Side-chain swaps in a minibinder against a ketosteroid isomerase-like protein

An arginine near the C terminus of the target, a ketosteroid isomerase-like protein from Actinomycetes, marked the binding site, offering both a positive charge and a long side chain to pack against. A 93-residue minibinder was varied against this site. All structures and binding effects described here were inferred by computation, not observed experimentally.

Target sequence: MEGGDTDVVDRFFAALEAGDFAGVEALYHPEAVMWLNDGTERDVAGTLTVLKGLHAVVDGLRYEVARRHVVDGGVVQQHALCGRLPDGTEVRMPAAMYLEIADGRVRRIEEYLDSAHAAPIRAARGA

Starting binder sequence: SSEFSPEERERLREYLEKAAELIDKVDSEKSVEEAIEKLEELIEELGGKMANPLKVIVFNLEKFLRRGKSKKALGKAIKLIREIIEMYLEELQ

This is the structural model for those sequences.
Amino acid sequence: MEGGDTDVVDRFFAALEAGDFAGVEALYHPEAVMWLNDGTERDVAGTLTVLKGLHAVVDGLRYEVARRHVVDGGVVQQHALCGRLPDGTEVRMPAAMYLEIADGRVRRIEEYLDSAHAAPIRAARGA
Amino acid sequence: SSEFSPEERERLREYLEKAAELIDKVDSEKSVEEAIEKLEELIEELGGKMANPLKVIVFNLEKFLRRGKSKKALGKAIKLIREIIEMYLEELQ
Repeated sequence: MEGGDTDVVDRFFAALEAGDFAGVEALYHPEAVMWLNDGTERDVAGTLTVLKGLHAVVDGLRYEVARRHVVDGGVVQQHALCGRLPDGTEVRMPAAMYLEIADGRVRRIEEYLDSAHAAPIRAARGA
Repeated sequence: SSEFSPEERERLREYLEKAAELIDKVDSEKSVEEAIEKLEELIEELGGKMANPLKVIVFNLEKFLRRGKSKKALGKAIKLIREIIEMYLEELQ
């Protein structure tokens, strides 16, 4: 189970980095919910839209993992989302994330980040 | 988004629809370059922050030109760009 949860999370972020959205979707539990610390919640479809928008705006998108801990129910991970915006600006957005794993899939994400780091990405996106 | 007036939202919607038509015609590296040229004209017409969604489209066409230029890579890039345009159009509703 613990090794299985880490393998799921590895495959999930590899798919995200590769822009393999079919692979990302397959790794979500159908009823998955993504919660962000501003109180918003999204289902799988809504989250995929956000991730596609993120990939559209950030070139060389990658997740640099600082720490990962297996916990009861899944994984806690601290990472930074990195890449480059259309104007050449480098971005580095630190975040902490709880990923609940059920049936070999991500069933819930709770993400904590400082919105100040996300602001340049939102501005470049234009919406 | 409430950032734009109703008139600005309608104008951006019209330009995103023009962008979608340009993207629908892309089938080669040459047509990618032609689409970029036409999109840059639309960007200049819109101006300012209102043009940012079109700049994102150009950014993704330029990624294709900088990286893989295979037929498969072009198909993947175009599919993503169409999804991005639909995302923006939905947000303007």

That arginine, target R125, faced binder helix 4, while helix 3 lay along target H55 to D59. Each design was made from and compared with the baseline, the best design so far, initially the starting binder.

The binder swap E91K greatly reduced predicted binding. E91 had formed a salt bridge with target R125, and with lysine there the binder could not be placed reliably. Repulsion between two positive side chains was a plausible cause.

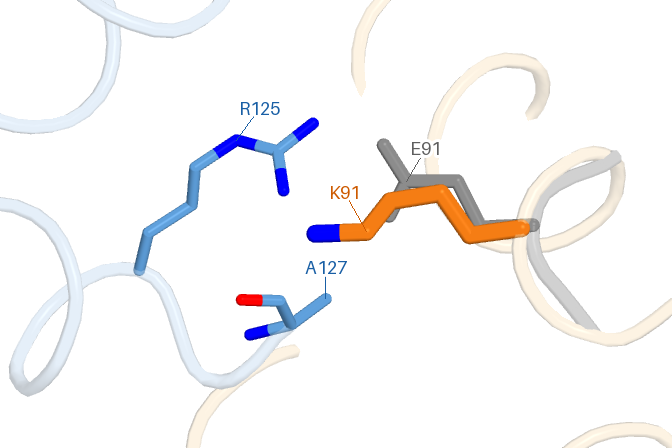
E91K overlaid on the baseline pose, with the old side chain gray, the new one orange and target R125 and A127 blue. Dashes in these pictures mark polar contacts in a single prediction; the text counts only contacts that most of the models share.

V56M/E91K was far inferior by the score. Binder V56 had rested against target A56 and V57, and the new design had no dependable bound arrangement. Since E91K alone had been very damaging, the effect of methionine could not be judged.

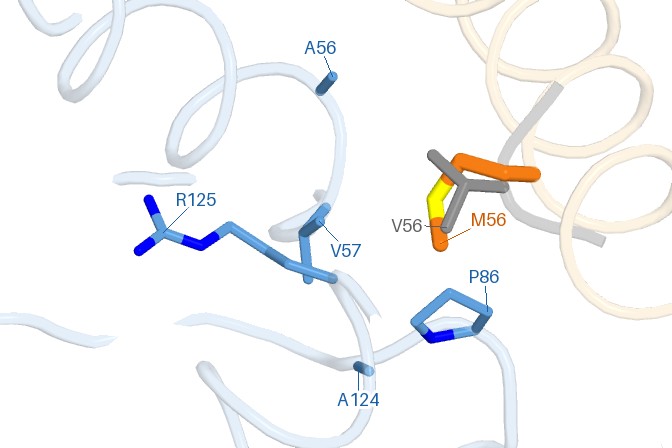
V56M beside target A56, V57, P86, A124 and R125.

With E91Y, predicted binding was sharply reduced. Tyrosine could not keep the salt bridge to target R125, and no credible complex emerged. That a neutral residue also fared badly suggested that the acid itself mattered, although the bulk of the ring may have contributed.

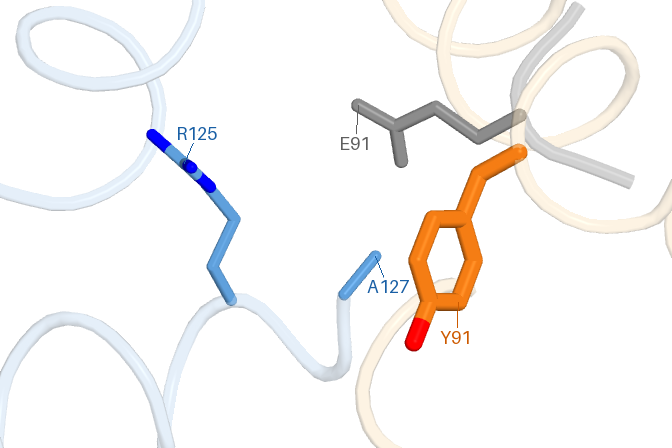
E91Y beside target R125 and A127.

L80N left predicted binding essentially unchanged, and the baseline stood. Binder L80 had only grazed target F21 and K52; asparagine made no lasting contact, and binder N60 lost its packing against target A56. The leucine apparently contributed little here.

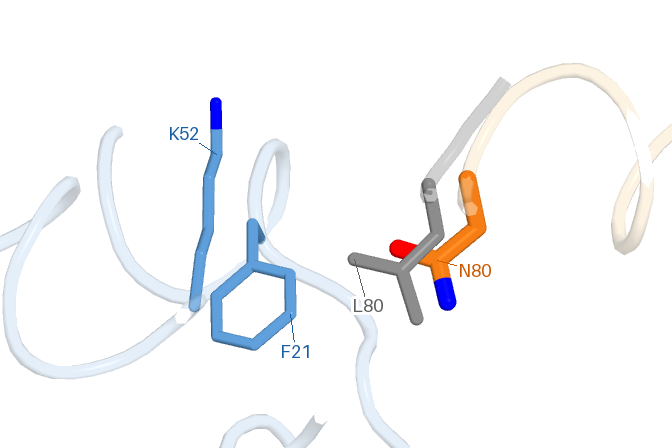
L80N near target F21 and K52.

The M87R design was markedly inferior by the score. Binder M87 had lain against target T49, G53 and R125, whereas the arginine design found no reliable placement. A long, positive side chain probably suited this spot poorly, with target R125 and K52 both nearby.

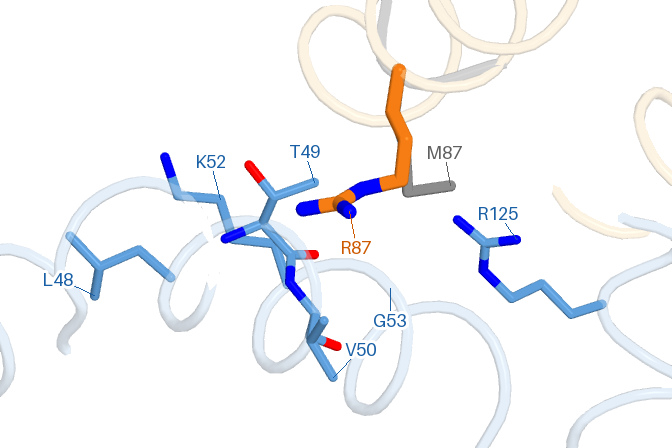
M87R overlaid on the baseline pose, among target T49, K52, G53 and R125.

Predicted binding was greatly reduced by N60L. In helix 3, binder N60 had both touched target A56 and hydrogen-bonded to its backbone. A leucine side chain cannot make that bond, which may explain why the complex could no longer be modelled with confidence.

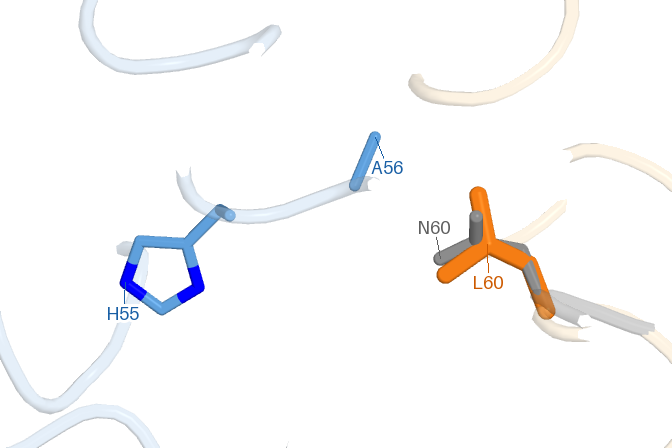
N60L overlaid on the baseline pose, next to target H55 and A56.

Y88W was about level with the baseline by the score and was not kept. Tryptophan still leaned on target R125 but lacked the tyrosine's hydrogen bond to that residue's backbone and its contact with A127. Binder F59, K63 and M87 lost contacts with target V57, H55 and G53, respectively. New packing of binder P53 against target G126 and binder L80 against target A56 may have compensated.

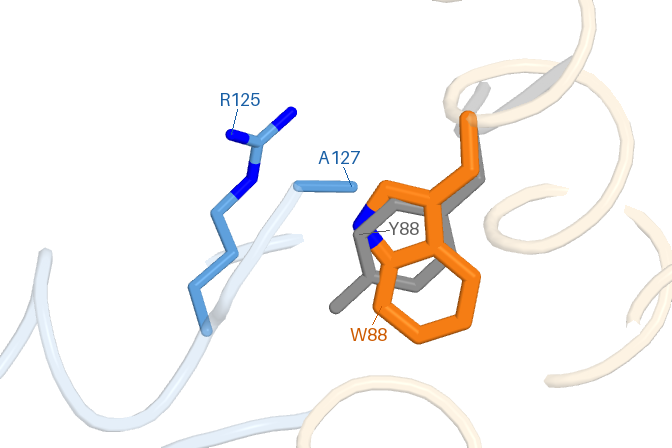
Y88W beside target R125 and A127.

Together, V56W/F59L strongly reduced predicted binding. Binder V56 had met target A56 and V57, while binder F59 had covered target V57, D59, L85 and P86. No trustworthy complex remained. Tryptophan may have been too large for the valine's space, but this design did not separate the swaps.

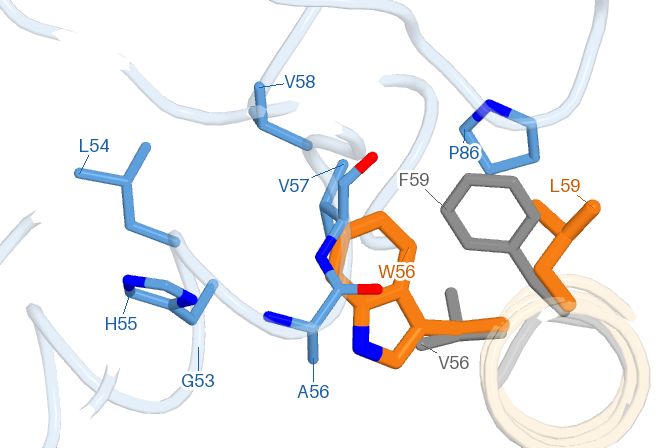
V56W/F59L overlaid on the baseline pose, with target G53 to V58 and P86.

V56W/K63L proved far inferior by the score. Binder K63 had hydrogen-bonded to the backbone of target H55 and lain against D59, a polar setting ill suited to leucine. Neither design containing V56W could be placed reliably, consistent with crowding, although that swap was never tested alone.

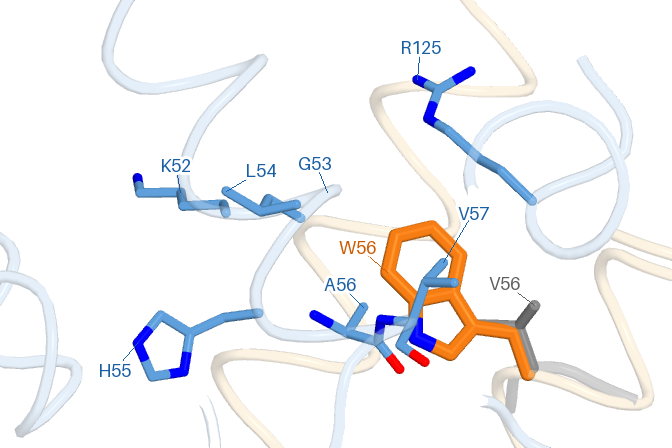
V56W overlaid on the baseline pose, with target K52 to V57 and R125.

M87D greatly improved predicted binding and became the baseline. The shorter aspartate only brushed target T49 and R125, giving up the methionine's packing, so direct contacts did not explain the gain. A negative charge may have complemented target R125 and K52 from a distance, which would also fit the opposite result with arginine.

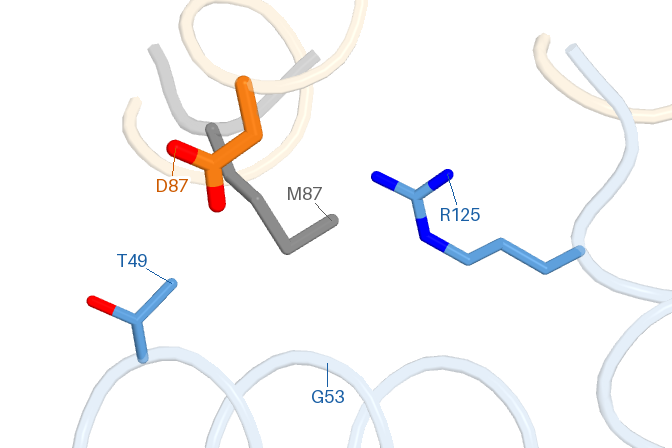
M87D near target T49, G53 and R125.

On this baseline, predicted binding was about unchanged by F59L, which was not retained. Leucine kept contact with target D59 but not V57, L85 or P86, and binder R67 lost its salt bridge to D59. The aromatic ring's broader coverage thus seemed dispensable in this background.

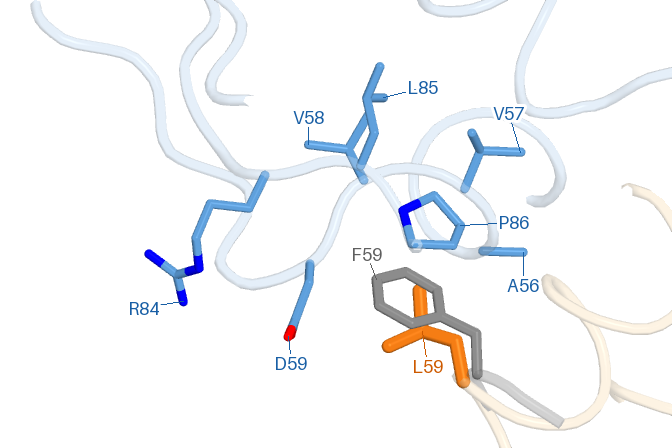
F59L facing target A56 to D59 and R84 to P86.

K55R/I84L was superior by the score, and both swaps joined M87D in the baseline. Neither lysine nor arginine at binder position 55 held a steady contact. Binder I84 had packed against target A56, whereas L84 lightly touched A56 and R125, and binder V56 now also reached target R125. A subtly better fit was possible, but neither swap could be credited alone.

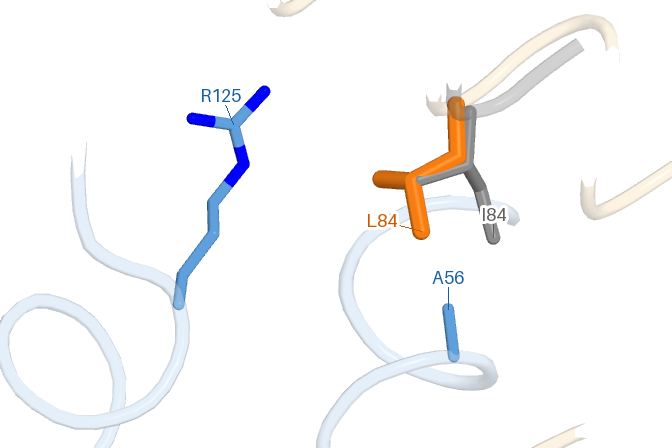
I84L near target A56 and R125.

The R67K swap left predicted binding effectively unchanged and was not carried forward. Like arginine, lysine at this helix 3 position formed a salt bridge with target D59, so either positive group appeared adequate.

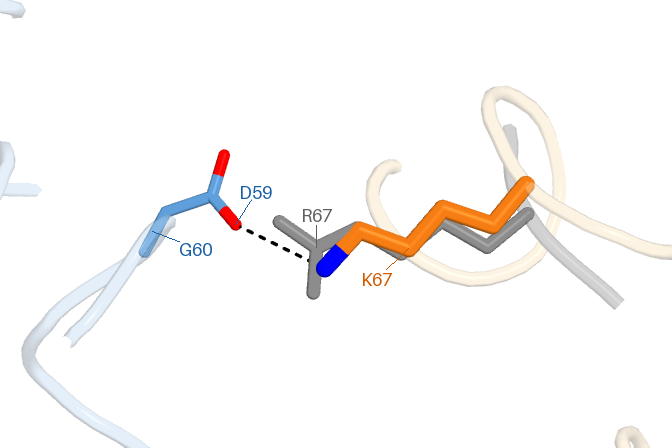
R67K beside target D59 and G60.

R67Y was comparable to the baseline by the score and did not replace it. Tyrosine traded the salt bridge with target D59 for a hydrogen bond and packing against the same residue. Position 67 evidently did not require a charge, perhaps because binder R66 could also pair with D59.

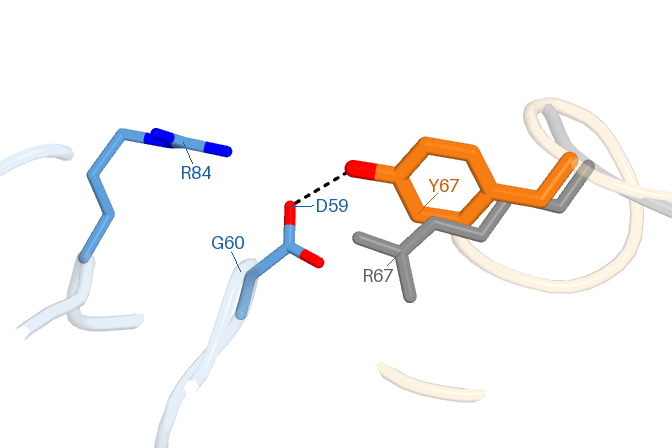
R67Y beside target D59, G60 and R84.

Predicted binding was reduced with V56I/L80R. Isoleucine kept the valine's contacts and added target P86 and A124. Binder L80, which by now rested on target K52 and A56, gave way to an arginine that instead touched target F21 and hydrogen-bonded to the backbone of G19. Crowding at position 56 or loss of the leucine's packing could have outweighed the new contacts.

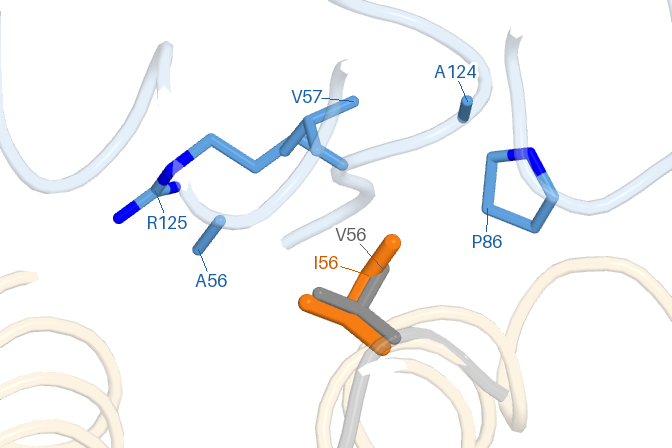
V56I among target A56, V57, P86, A124 and R125.

P53N gave a design far inferior by the score. Binder P53 had sat against target A127; asparagine only skimmed target R125, G126 and A127, and binder Y88 also lost contact with A127. Proline's rigid, nonpolar ring may have shaped the start of helix 3 to receive the target's tail.

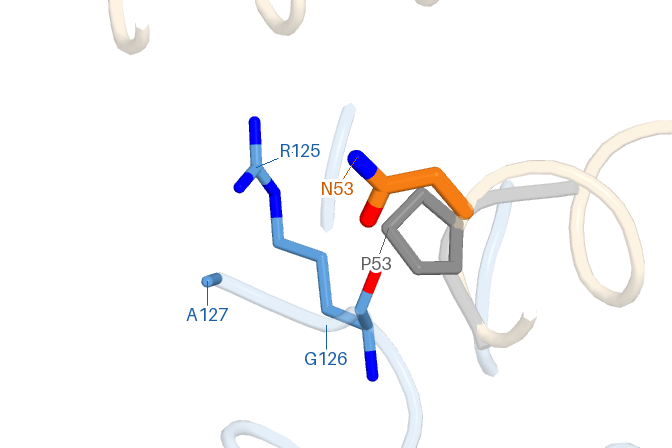
P53N beside target R125, G126 and A127.

With N52S/N60A, predicted binding was heavily reduced. The asparagines' hydrogen bonds to the backbone of target A123 and A56 disappeared, leaving serine against target G126 and alanine scarcely reaching A56. The binder shifted: its V56 left target A56, its F59 exchanged target D59 and L85 for A124, and its L80 and E83 gained packing against target F21 and K52. The asparagines probably held the binder in register, though their separate shares were unresolved.

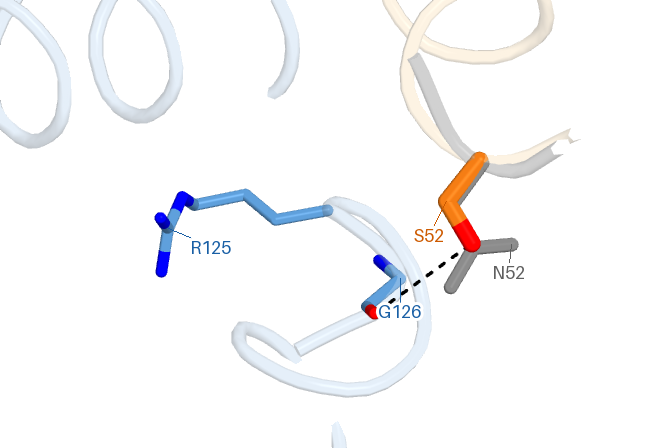
N52S near target R125 and G126, with the previous binder overlaid on the new pose.

Predicted binding was much the same after L89K, and the baseline stayed. Neither side chain at this helix 4 position engaged the target steadily, which fitted the lack of effect.

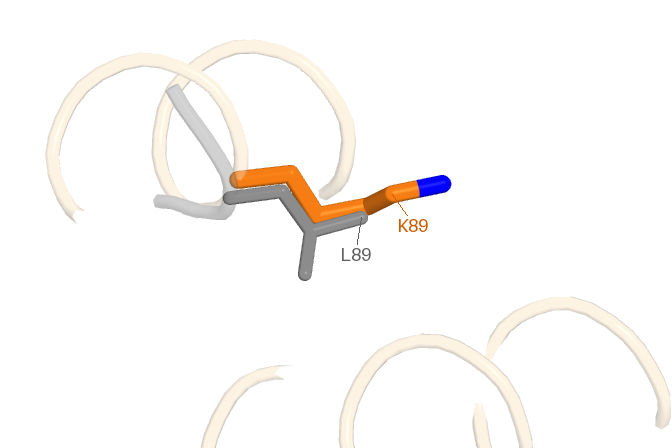
L89K, with no target residue close enough to be drawn.

F59L/L84E was substantially inferior by the score. Binder E84 replaced the leucine's light contacts with a salt bridge to target R125, while L59 retained only target D59 and P86. Binder V56 lost contact with target R125, binder K63 its hydrogen bond to the target A56 backbone, and binder R67 its salt bridge to target D59. Because F59L alone had been neutral on an earlier baseline, L84E or the combination was the likelier cause. Glutamate may have drawn R125 away from its packing or been costly to bury.

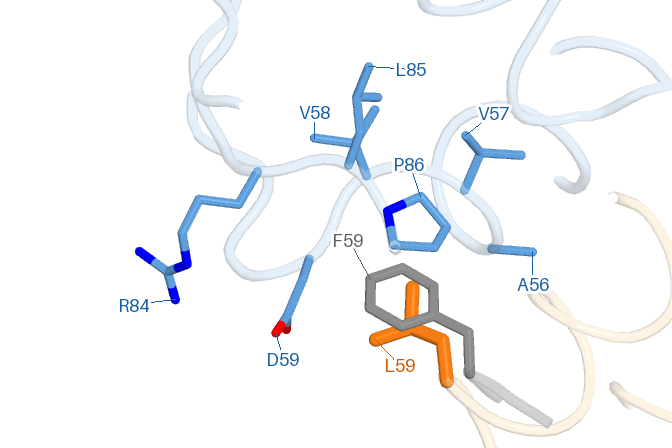
F59L beside target A56 to D59 and R84 to P86.

The best design overall carried K55R/I84L/M87D. Its predicted binding was greatly improved over the start, and its interface was modelled with confidence.

Final binder sequence: SSEFSPEERERLREYLEKAAELIDKVDSEKSVEEAIEKLEELIEELGGKMANPLRVIVFNLEKFLRRGKSKKALGKAIKLIRELIEDYLEELQ

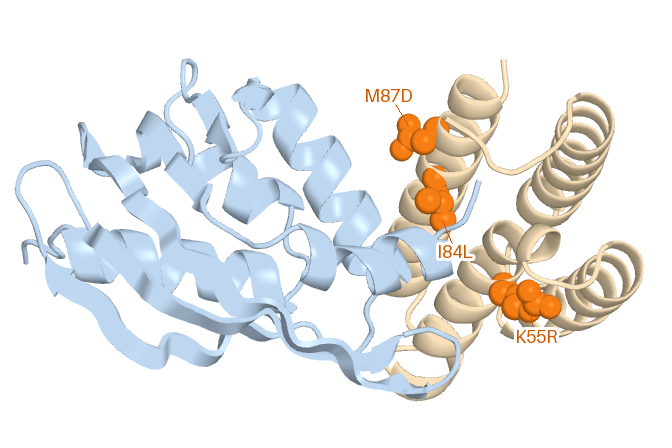
The final complex, with the target pale blue, the binder pale orange and the side chains changed by K55R/I84L/M87D as orange spheres.

On binder helix 4, the predictions favored well-placed acids facing the target's positive patch: glutamate at 91 paired with target R125, and aspartate at 87 nearby. Tyrosine or tryptophan served at 88 for packing against R125, and the best design had leucines at 80 and 84, the latter supported only together with K55R. On helix 3, they favored proline at 53, a compact valine at 56, and asparagines at 52 and 60 bonding to the target backbone, with the more direct evidence for N60. Binder K63 and R66 met target D59, and binder E83 paired with target K52, but none was tested alone. Position 59 accepted leucine as a single swap, 67 accepted lysine or tyrosine, and 89 accepted lysine.

The predictions disfavored positive charge at binder positions 87 and 91, loss of the acid at 91, asparagine at 53 and leucine at 60. Combined swaps also cautioned against larger residues at 56, arginine at 80 and glutamate at 84, where even a new salt bridge to target R125 came with much weaker predicted binding.